The target was the nucleotide modification associated domain-containing protein from a viral metagenome.

Target sequence (its residues carry no prefix): MNRVEQMKIVQTSALELFAKKNADYGDAFAKFGVIGVLMRIEDKIQRSLSITKNGVTLVNDEGIRDTLLDLHNYAAMALMLLDETTPVSETMIR

Starting antibody Fv (chains H: and L:, each numbered sequentially): VH: EVQLQQSGAELVRPGASVKLSCTASGFTSTSRYVHWVKQRPEQGLEWIGRINTVYGYPEYDPSFQGKATITADTSSNTAYLELSSLTSEDTAVYYCTRGIDGGYVYFEYWGQGTSVTVSS VL: DIQMTQSPASLSASVGETVTITCRASGNLYNELAWYQQKQGKSPQLLVYNANNLADGVPSRFSGSGSGTQYSLKINSLQPEDFGSYYCQHESDFLPATFGGGTKLEVK

Here is the predicted structure of the unmutated complex.
């Protein structure tokens, strides 16, 4: 299986998780905008790592897959919000 | 040891404003959020909002928008809650809280509470 | 938004009894639920986080359980110091923190 196919499998899992959480929580992520989503990304990373003089370790190895799926979706959610705040002239991006 | 010390009790008149403080001491925590929680007499707990003390970025429960203003001064390890246009509904104990692991999920450290009484 | 119903609102029990307090949500909490104890006139104290992890210093007679929409706090062999109020609390990354209505645990 090549990397594009691996990515599609990961994205399918992430989409399923997003759909469940969106049904449960609605568009709550939109309330705080792109900056709020970026803060949640940083918070999620901070919670996942223990940083000591002896190195960096995972705080919760058993939950890391769900955390990474959330992070994948949070980046996508930030893009959704960014695209919504772009003026009607998306053609200006080029 | 981390301790959260809150400012003293306030007796204020309706329509006034009050600014409460919460100072961390013994702090070595990685938590960057300070949360504020309201408890009316003989009532449950209500989350007011929080501030990311690194970026100075506050977030509020919708019911406290326009009522509460949360700020922080990182040089003094102090967060503030300002309440405006006070009414009798604002009479409560106000707690500040912090978590160890970046946690707005876990309120591990609580201040002693500040009593605010709004009376004419 | 997630709605949480905590039950019972009050509970009378004797020292040595085992009690269970329940928190029910309108949607999946993904185990993002904490339990707090508040004794009369004191600040709340964290008991359980992530549904079933005991906070540091909490006696092993406390345990949290549940998943999905239903979570419970169990107190085995009640001690005199366990009487007071208990609150469940949920927060997700994008929702405001939400407390349950509380359970007052009184000595019978």
């Amino acid at each position: 299986m090549n990397r594009v196919e691996q990515m599609k499998i990961v994205q399918t899992s992430a989409l399923e998780l997003f759909a469940k959480k969106n049904a449960d929580y609605g568009d709550a992520f939109a309330k705080f905008g792109v900056i709020g989503v970026l803060m949640r990304i940083e918070d999620k990373i901070q919670r996942s790592l223990s940083i000591t003089k002896n190195g960096v370790t995972l705080v919760n190895d058993e939950g890391i897959r769900d955390t990474l799926l959330d992070l994948h979706n949070y980046a996508a959610m930030a893009l959704m919000l960014l695209d919504e705040t772009t003026p009607v002239s998306e053609t200006m991006i080029r | 040891e981390v301790q959260l010390q809150q400012s003293g009790a306030e007796l204020v008149r309706p329509g006034a404003s009050v600014k409460l403080s919460c100072t961390a001491s013994g702090f070595t925590s990685t938590s960057r959020y300070v949360h504020w929680v309201k408890q009316r007499p003989e009532q449950g707990l209500e989350w007011i909002g929080r501030i990311n003390t690194v970026y100075g970025y506050p977030e509020y429960d919708p019911s406290f928008q326009g009522k509460a203003t949360i700020t922080a001064d990182t040089s003094s390890n102090t967060a503030y809650l300002e309440l405006s246009s006070l009414t009798s509904e604002d009479t409560a104990v106000y707690y500040c809280t912090r978590g160890i692991d970046g946690g707005y999920v876990y309120f591990e450290y609580w201040g002693q509470g500040t009593s605010v009484t709004v009376s004419s | 938004d997630i709605q949480m119903t905590q039950s019972p609102a009050s509970l009378s029990a004797s020292v040595g009894e085992t009690v269970t307090i329940t928190c029910r949500a309108s949607g999946n909490l993904y185990n993002e639920l904490a339990w707090y104890q508040q004794k009369q006139g004191k600040s709340p104290q964290l008991l359980v986080y992530n549904a079933n992890n005991l906070a540091d210093g909490v006696p092993s007679r406390f345990s949290g359980s549940g998943s999905g929409t239903q979570y419970s706090l169990k107190i085995n062999s009640l001690q005199p110091e366990d009487f007071g109020s208990y609150y469940c609390q949920h927060e997700s990354d994008f929702l405001p923190a939400t407390f349950g209505g509380g359970t007052k645990l009184e000595v019978k």

All structures and binding effects described here were computed, and none was measured.

The first variant combined Y to H at position H:104 with N to D at position L:28, and was predicted to leave binding about the same as the starting design, the initial reference. In CDR-H3, the histidine hydrogen-bonded to R47, which the tyrosine had only grazed. In CDR-L1, the aspartate kept the backbone hydrogen bond to Y25 and formed a salt bridge with K20, but sat near the like-charged D24. L:D93 also lost its salt bridge to R47, so gains and costs may have cancelled.

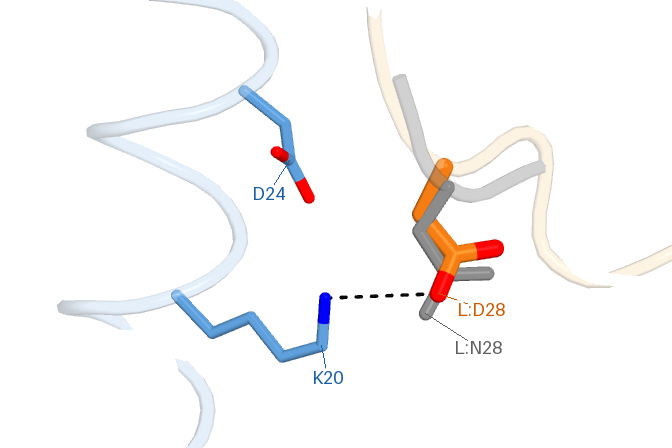
N to D at position L:28 beside K20 and D24, with the old side chain gray, the new one orange and target residues blue. Here and below, any dashes link polar atoms that lie close in one sampled model; the discussion ignores those that don't recur across predictions.

G to D at position H:103, together with G to P at position L:27, was predicted to strengthen binding. The proline packed against D24 and Y25, where glycine had scarcely reached D24, and may have stiffened CDR-L1. The aspartate made little contact with R47, although its charge suited that neighbor. Neither substitution could be credited alone, and both entered the new reference.

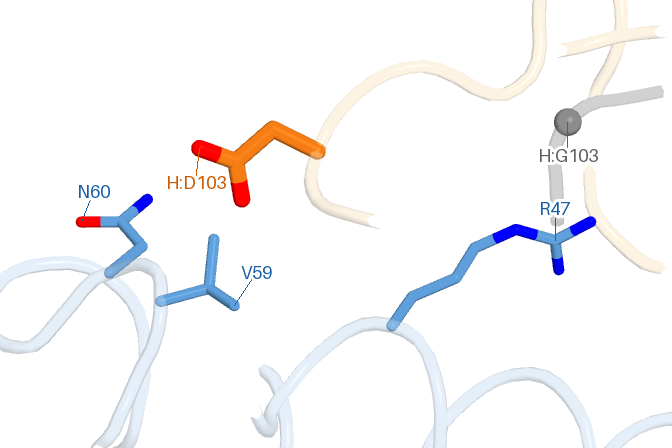
G to D at position H:103 with R47, V59 and N60, the old binder superimposed on the new pose.

Three substitutions, R to N at position H:32, E to N at position H:59 and F to D at position L:94, were expected to reduce affinity sharply. No reliable pose emerged. In the reference, H:R32 and H:E59 had formed salt bridges with E42 and R40, respectively, while L:F94 in CDR-L3 filled a largely hydrophobic pocket lined by A28, F29, F32, V37, R40, Y74 and M77. Removing both ion pairs while offering that pocket a carboxylate was probably too costly.

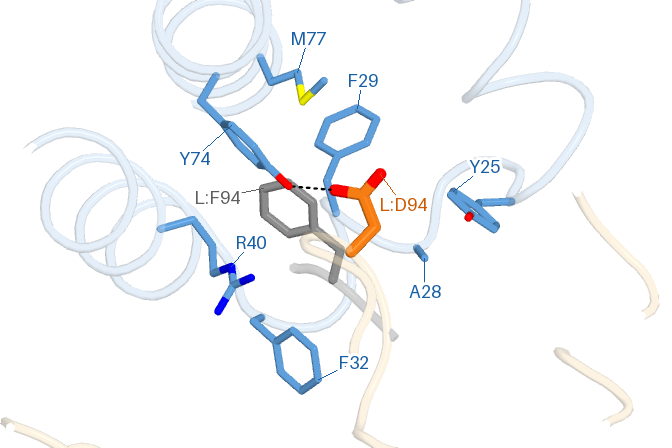
F to D at position L:94 among Y25, A28, F29, F32, R40, Y74 and M77.

Predicted binding hardly changed with R to K at position H:32 and N to T at position H:52. The lysine in CDR-H1 gave up arginine's contacts with Q46 but formed salt bridges with both E42 and D43, suggesting that either cation could serve this acidic patch. The threonine, like the asparagine, only brushed M39.

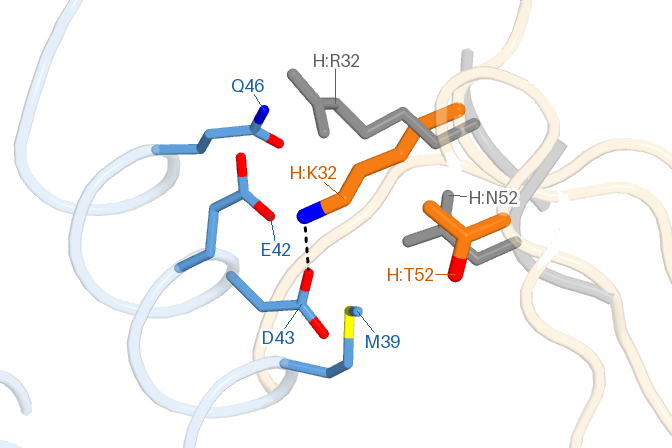
R to K at position H:32 and N to T at position H:52, with M39, E42, D43 and Q46.

Pairing Y to Q at position H:57 with D to Y at position L:93 was predicted to weaken binding. The glutamine lost the ring's packing against I35 and M39. The new tyrosine in CDR-L3 lay against R40, D43 and K44 and hydrogen-bonded to R47, but gave up the aspartate's salt bridge to K44 and hydrogen bond to Y74. The added bulk apparently did not repay these losses.

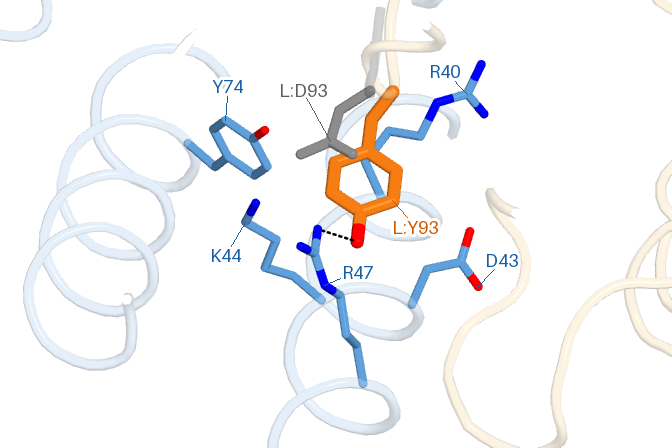
D to Y at position L:93 with R40, D43, K44, R47 and Y74.

The next variant carried Y to D at position H:57, S to T at position L:92 and F to Y at position L:94, and was expected to reduce affinity. The aspartate lost hold of I35 and M39, while the threonine gained packing against Y25. L:Y94 kept Y74 and M77 but traded the rest of the pocket for K21 and Y25, perhaps because its hydroxyl was hard to bury.

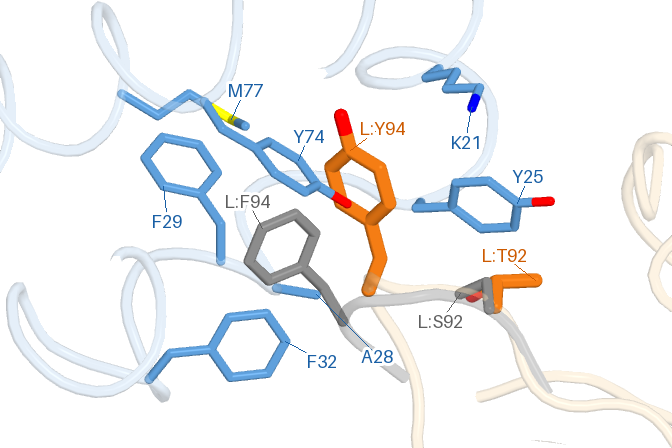
F to Y at position L:94 and S to T at position L:92, with K21, Y25, A28, F29, F32, Y74 and M77.

Y to N at position H:55, Y to K at position L:30 and D to Q at position L:93 were together predicted to weaken binding. The short asparagine lost the tyrosine's packing against M39 and E42 and its hydrogen bond to E42. L:K30 formed a salt bridge with D24 but no longer covered K21 and Y25, and the neutral L:Q93 scarcely engaged K44 or Y74. One new ion pair seemed a poor exchange for two rings and an existing salt bridge.

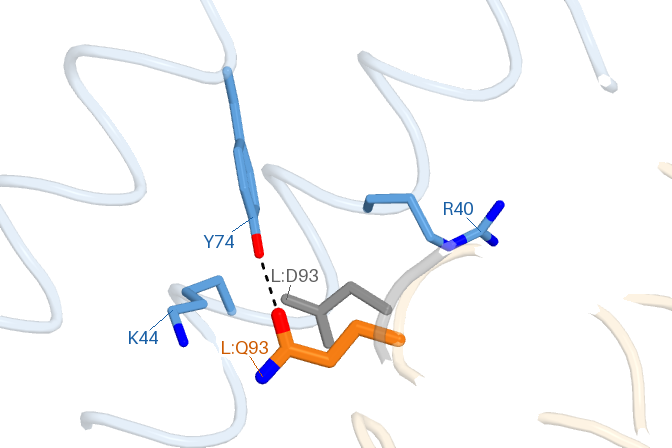
D to Q at position L:93 with R40, K44 and Y74.

On its own, R to S at position H:32 was expected to reduce affinity. Serine lost the salt bridge to E42 and barely reached Q46. Set beside the tolerated lysine, this pointed to a need for a long, positively charged side chain.

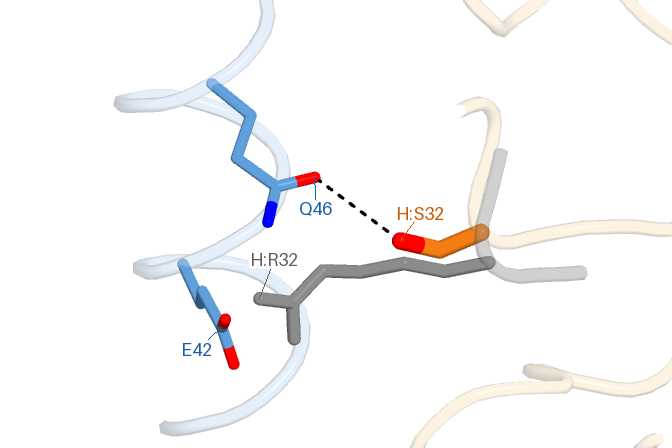
R to S at position H:32 with E42 and Q46.

Another single substitution, Y to E at position H:104, was predicted to strengthen binding. Neither side chain touched the target consistently, so direct contacts did not explain the gain. Elsewhere, H:Y33 gained a hydrogen bond to R40, H:N52 packed against M39 and L:E32 paired with K21, while some other contacts lapsed. The effect may have been indirect, and this variant became the reference.

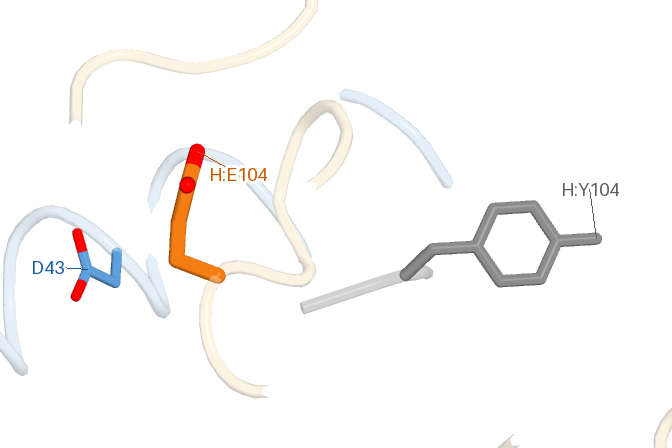
Y to E at position H:104 with D43, the old binder superimposed on the new pose.

With R to A at position H:50, Y to D at position L:30 and L to G at position L:95, binding was predicted to weaken. The alanine removed a positive charge near R40, which in principle should have helped. However, L:D30 offered only a salt bridge to K20 in place of the tyrosine's hydrogen bonds and broad packing over K21, D24 and Y25, and L:G95 lost the leucine's contact with A28. The lost packing plausibly dominated.

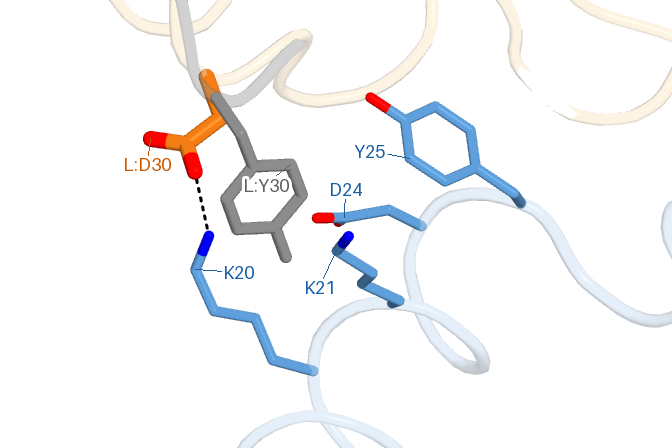
Y to D at position L:30 with K20, K21, D24 and Y25.

A variant with R to Q at position H:32, R to K at position H:50 and G to T at position H:102 was expected to reduce affinity. The lysine kept a like charge near R40, and the threonine only grazed R47. The clearest local loss was the salt bridge to E42, which glutamine could not form, consistent with the serine result.

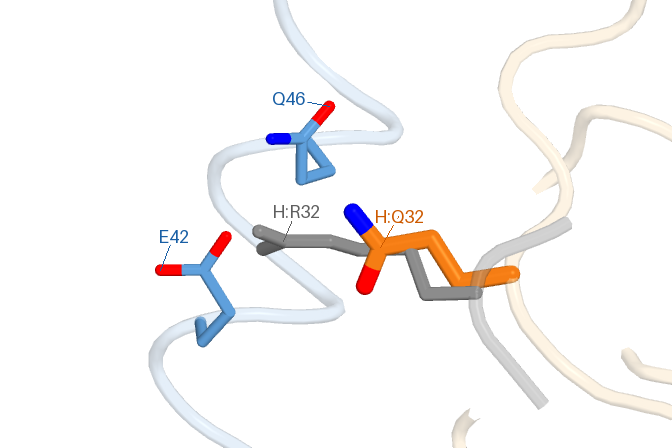
R to Q at position H:32 with E42 and Q46.

Y to A at position H:33, with L to V at position L:29, was predicted to weaken binding substantially. The tyrosine had packed against D43 and hydrogen-bonded to both D43 and R40, whereas alanine made no lasting contact. Leucine and valine alike were marginal to Y25. The missing CDR-H1 ring was the likelier cause, although it was not tested alone.

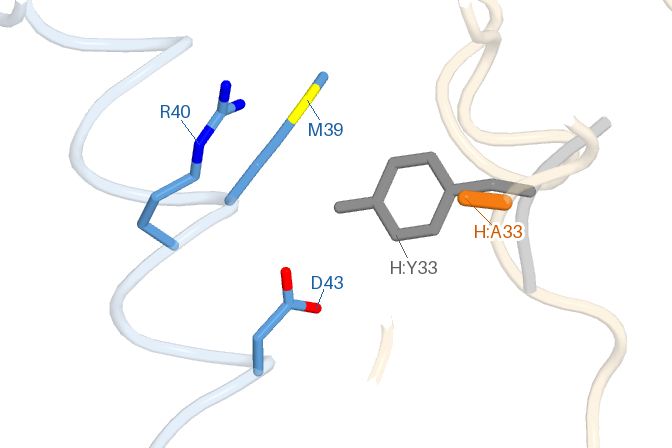
Y to A at position H:33 with M39, R40 and D43.

Combining N to D at position H:52, N to H at position L:28 and F to S at position L:94 was expected to reduce affinity greatly. The serine hydrogen-bonded to Y74 but left the hydrophobic pocket unfilled. The aspartate gave up packing against M39 and brought a negative charge near E42, while neighboring H:Y55 lost its hydrogen bond to that residue. The histidine preserved the backbone hydrogen bond to Y25, making it the least likely culprit.

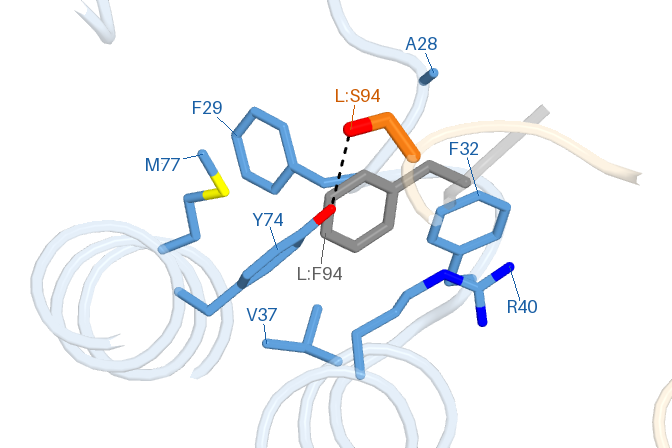
F to S at position L:94 among A28, F29, F32, V37, R40, Y74 and M77.

G to S at position H:102 left predicted affinity essentially unchanged. Both residues made only glancing contact with Q46 and R47, so this part of CDR-H3 appeared to have room for a small side chain without benefiting from it.

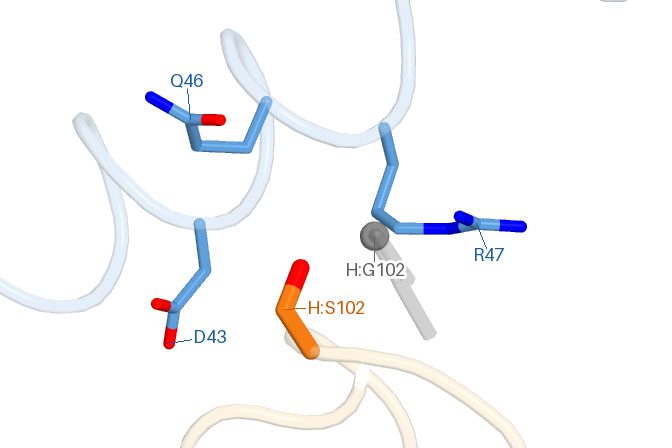
G to S at position H:102 with D43, Q46 and R47.

Y to W at position H:55 was expected neither to enhance nor to reduce affinity appreciably. Tryptophan reproduced the packing against M39 and E42 and the hydrogen bond to E42. Either aromatic hydrogen-bond donor seemed adequate at this CDR-H2 site, and the reference kept its tyrosine.

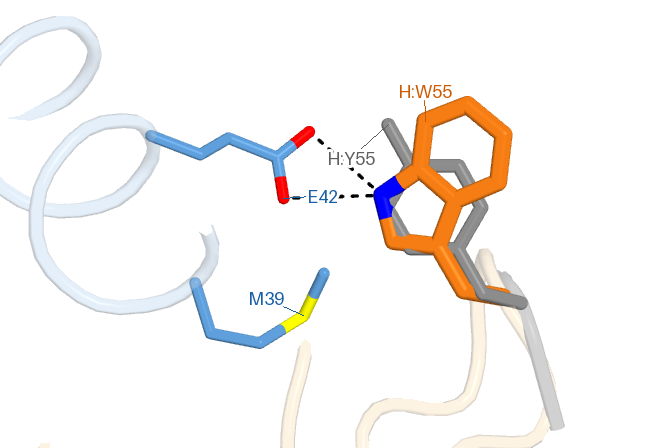
Y to W at position H:55 with M39 and E42.

Y to W at position H:33, V to R at position H:105 and E to G at position L:91 were jointly predicted to strengthen binding. The tryptophan retained a hydrogen bond to D43 and packed against M39, though the bond to R40 was lost. The arginine replaced a valine that had no steady contact and lay near K44 and R47, an electrostatically unpromising spot. Neither residue at L:91 engaged the target, but L:F94 regained contact with F32. The indole's packing was a plausible contributor, though not isolated, and all three substitutions passed into the reference.

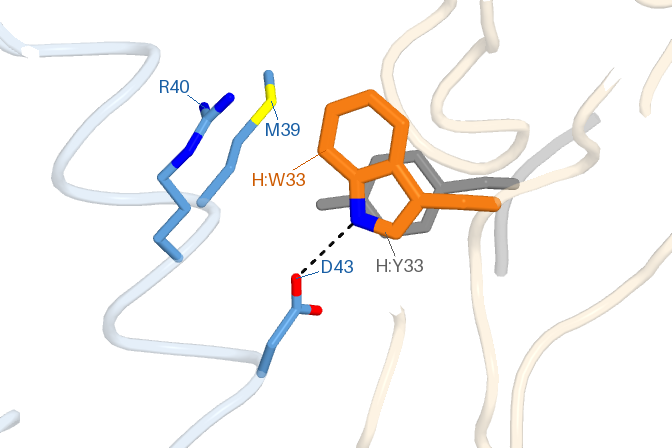
Y to W at position H:33 with M39, R40 and D43.

E to I at position H:59, Y to W at position L:49 and D to Q at position L:93 were expected to reduce affinity markedly. Isoleucine still packed against F32 but could not pair with R40, and the framework tryptophan lost the tyrosine's contact with L58. The glutamine hydrogen-bonded to R40 and R47 but forfeited the salt bridge to K44. The pose shifted, possibly because two acidic anchors had gone at once.

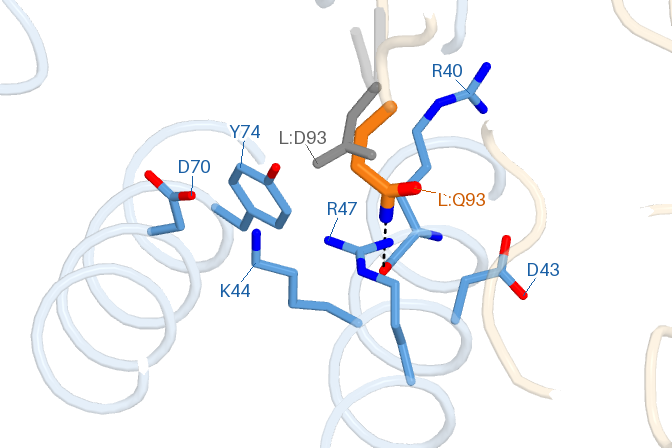
D to Q at position L:93 with R40, D43, K44, R47, D70 and Y74.

Reverting P to G at position L:27 was predicted to have little effect on binding, although the packing against D24 and Y25 disappeared. The proline therefore seemed dispensable in this background, hinting that H:D103 might have mattered more when the two arrived together. The reference was retained.

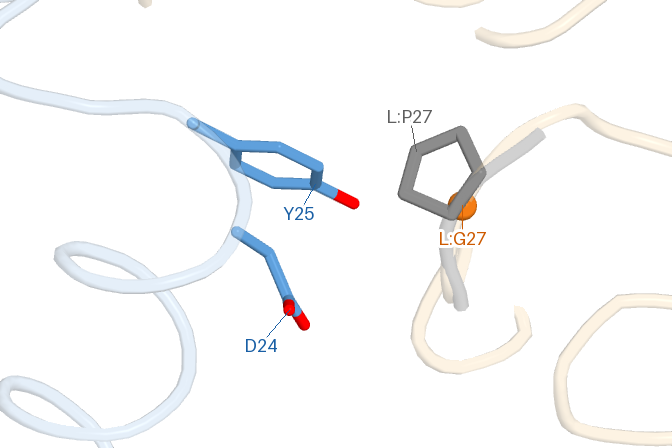
P to G at position L:27 with D24 and Y25.

The best design overall thus carried H:W33, H:D103, H:E104, H:R105, L:P27 and L:G91. It was predicted to bind much more strongly than the starting design, with moderate confidence in the modelled interface, where H:D103 now formed a salt bridge with R47.

Final sequence: VH: EVQLQQSGAELVRPGASVKLSCTASGFTSTSRWVHWVKQRPEQGLEWIGRINTVYGYPEYDPSFQGKATITADTSSNTAYLELSSLTSEDTAVYYCTRGIDGDERYFEYWGQGTSVTVSS VL: DIQMTQSPASLSASVGETVTITCRASPNLYNELAWYQQKQGKSPQLLVYNANNLADGVPSRFSGSGSGTQYSLKINSLQPEDFGSYYCQHGSDFLPATFGGGTKLEVK

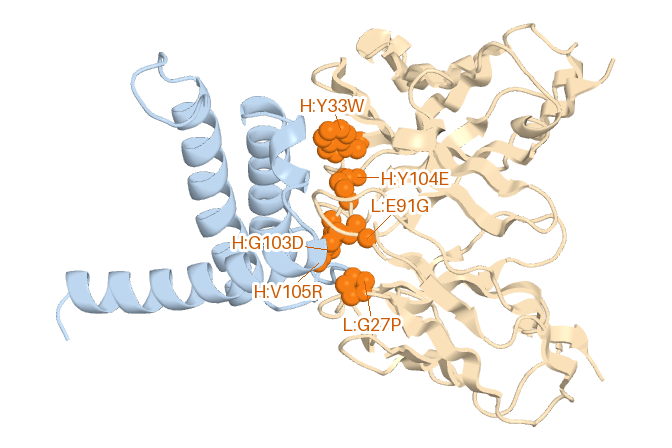
The final complex, with the target pale blue, the binder pale orange and side chains differing from the start as orange spheres.

Taken together, the predictions favored aromatic packing on the target's helices, flanked by matched charges. They favored phenylalanine at L:94 for the pocket around F29, V37, Y74 and M77, and tyrosine at L:30 over K21, D24 and Y25. Around M39, E42 and D43, they favored tryptophan or tyrosine at H:33 and H:55, tyrosine at H:57, and arginine or lysine at H:32. The basic residues were best met by acids, with H:E59 facing R40, L:D93 facing K44 and H:D103 facing R47, while glutamate at H:104 helped without a clear partner.

The changes to avoid were polar replacements at L:94, even tyrosine, exchanging the contacting rings for small or charged residues, and neutralizing H:32, H:59 or L:93. Most of these preferences were inferred from combined substitutions, and the need for a cation at H:32 had the most direct support. New salt bridges or hydrogen bonds did not make up, in these predictions, for the loss of well-placed aromatic packing.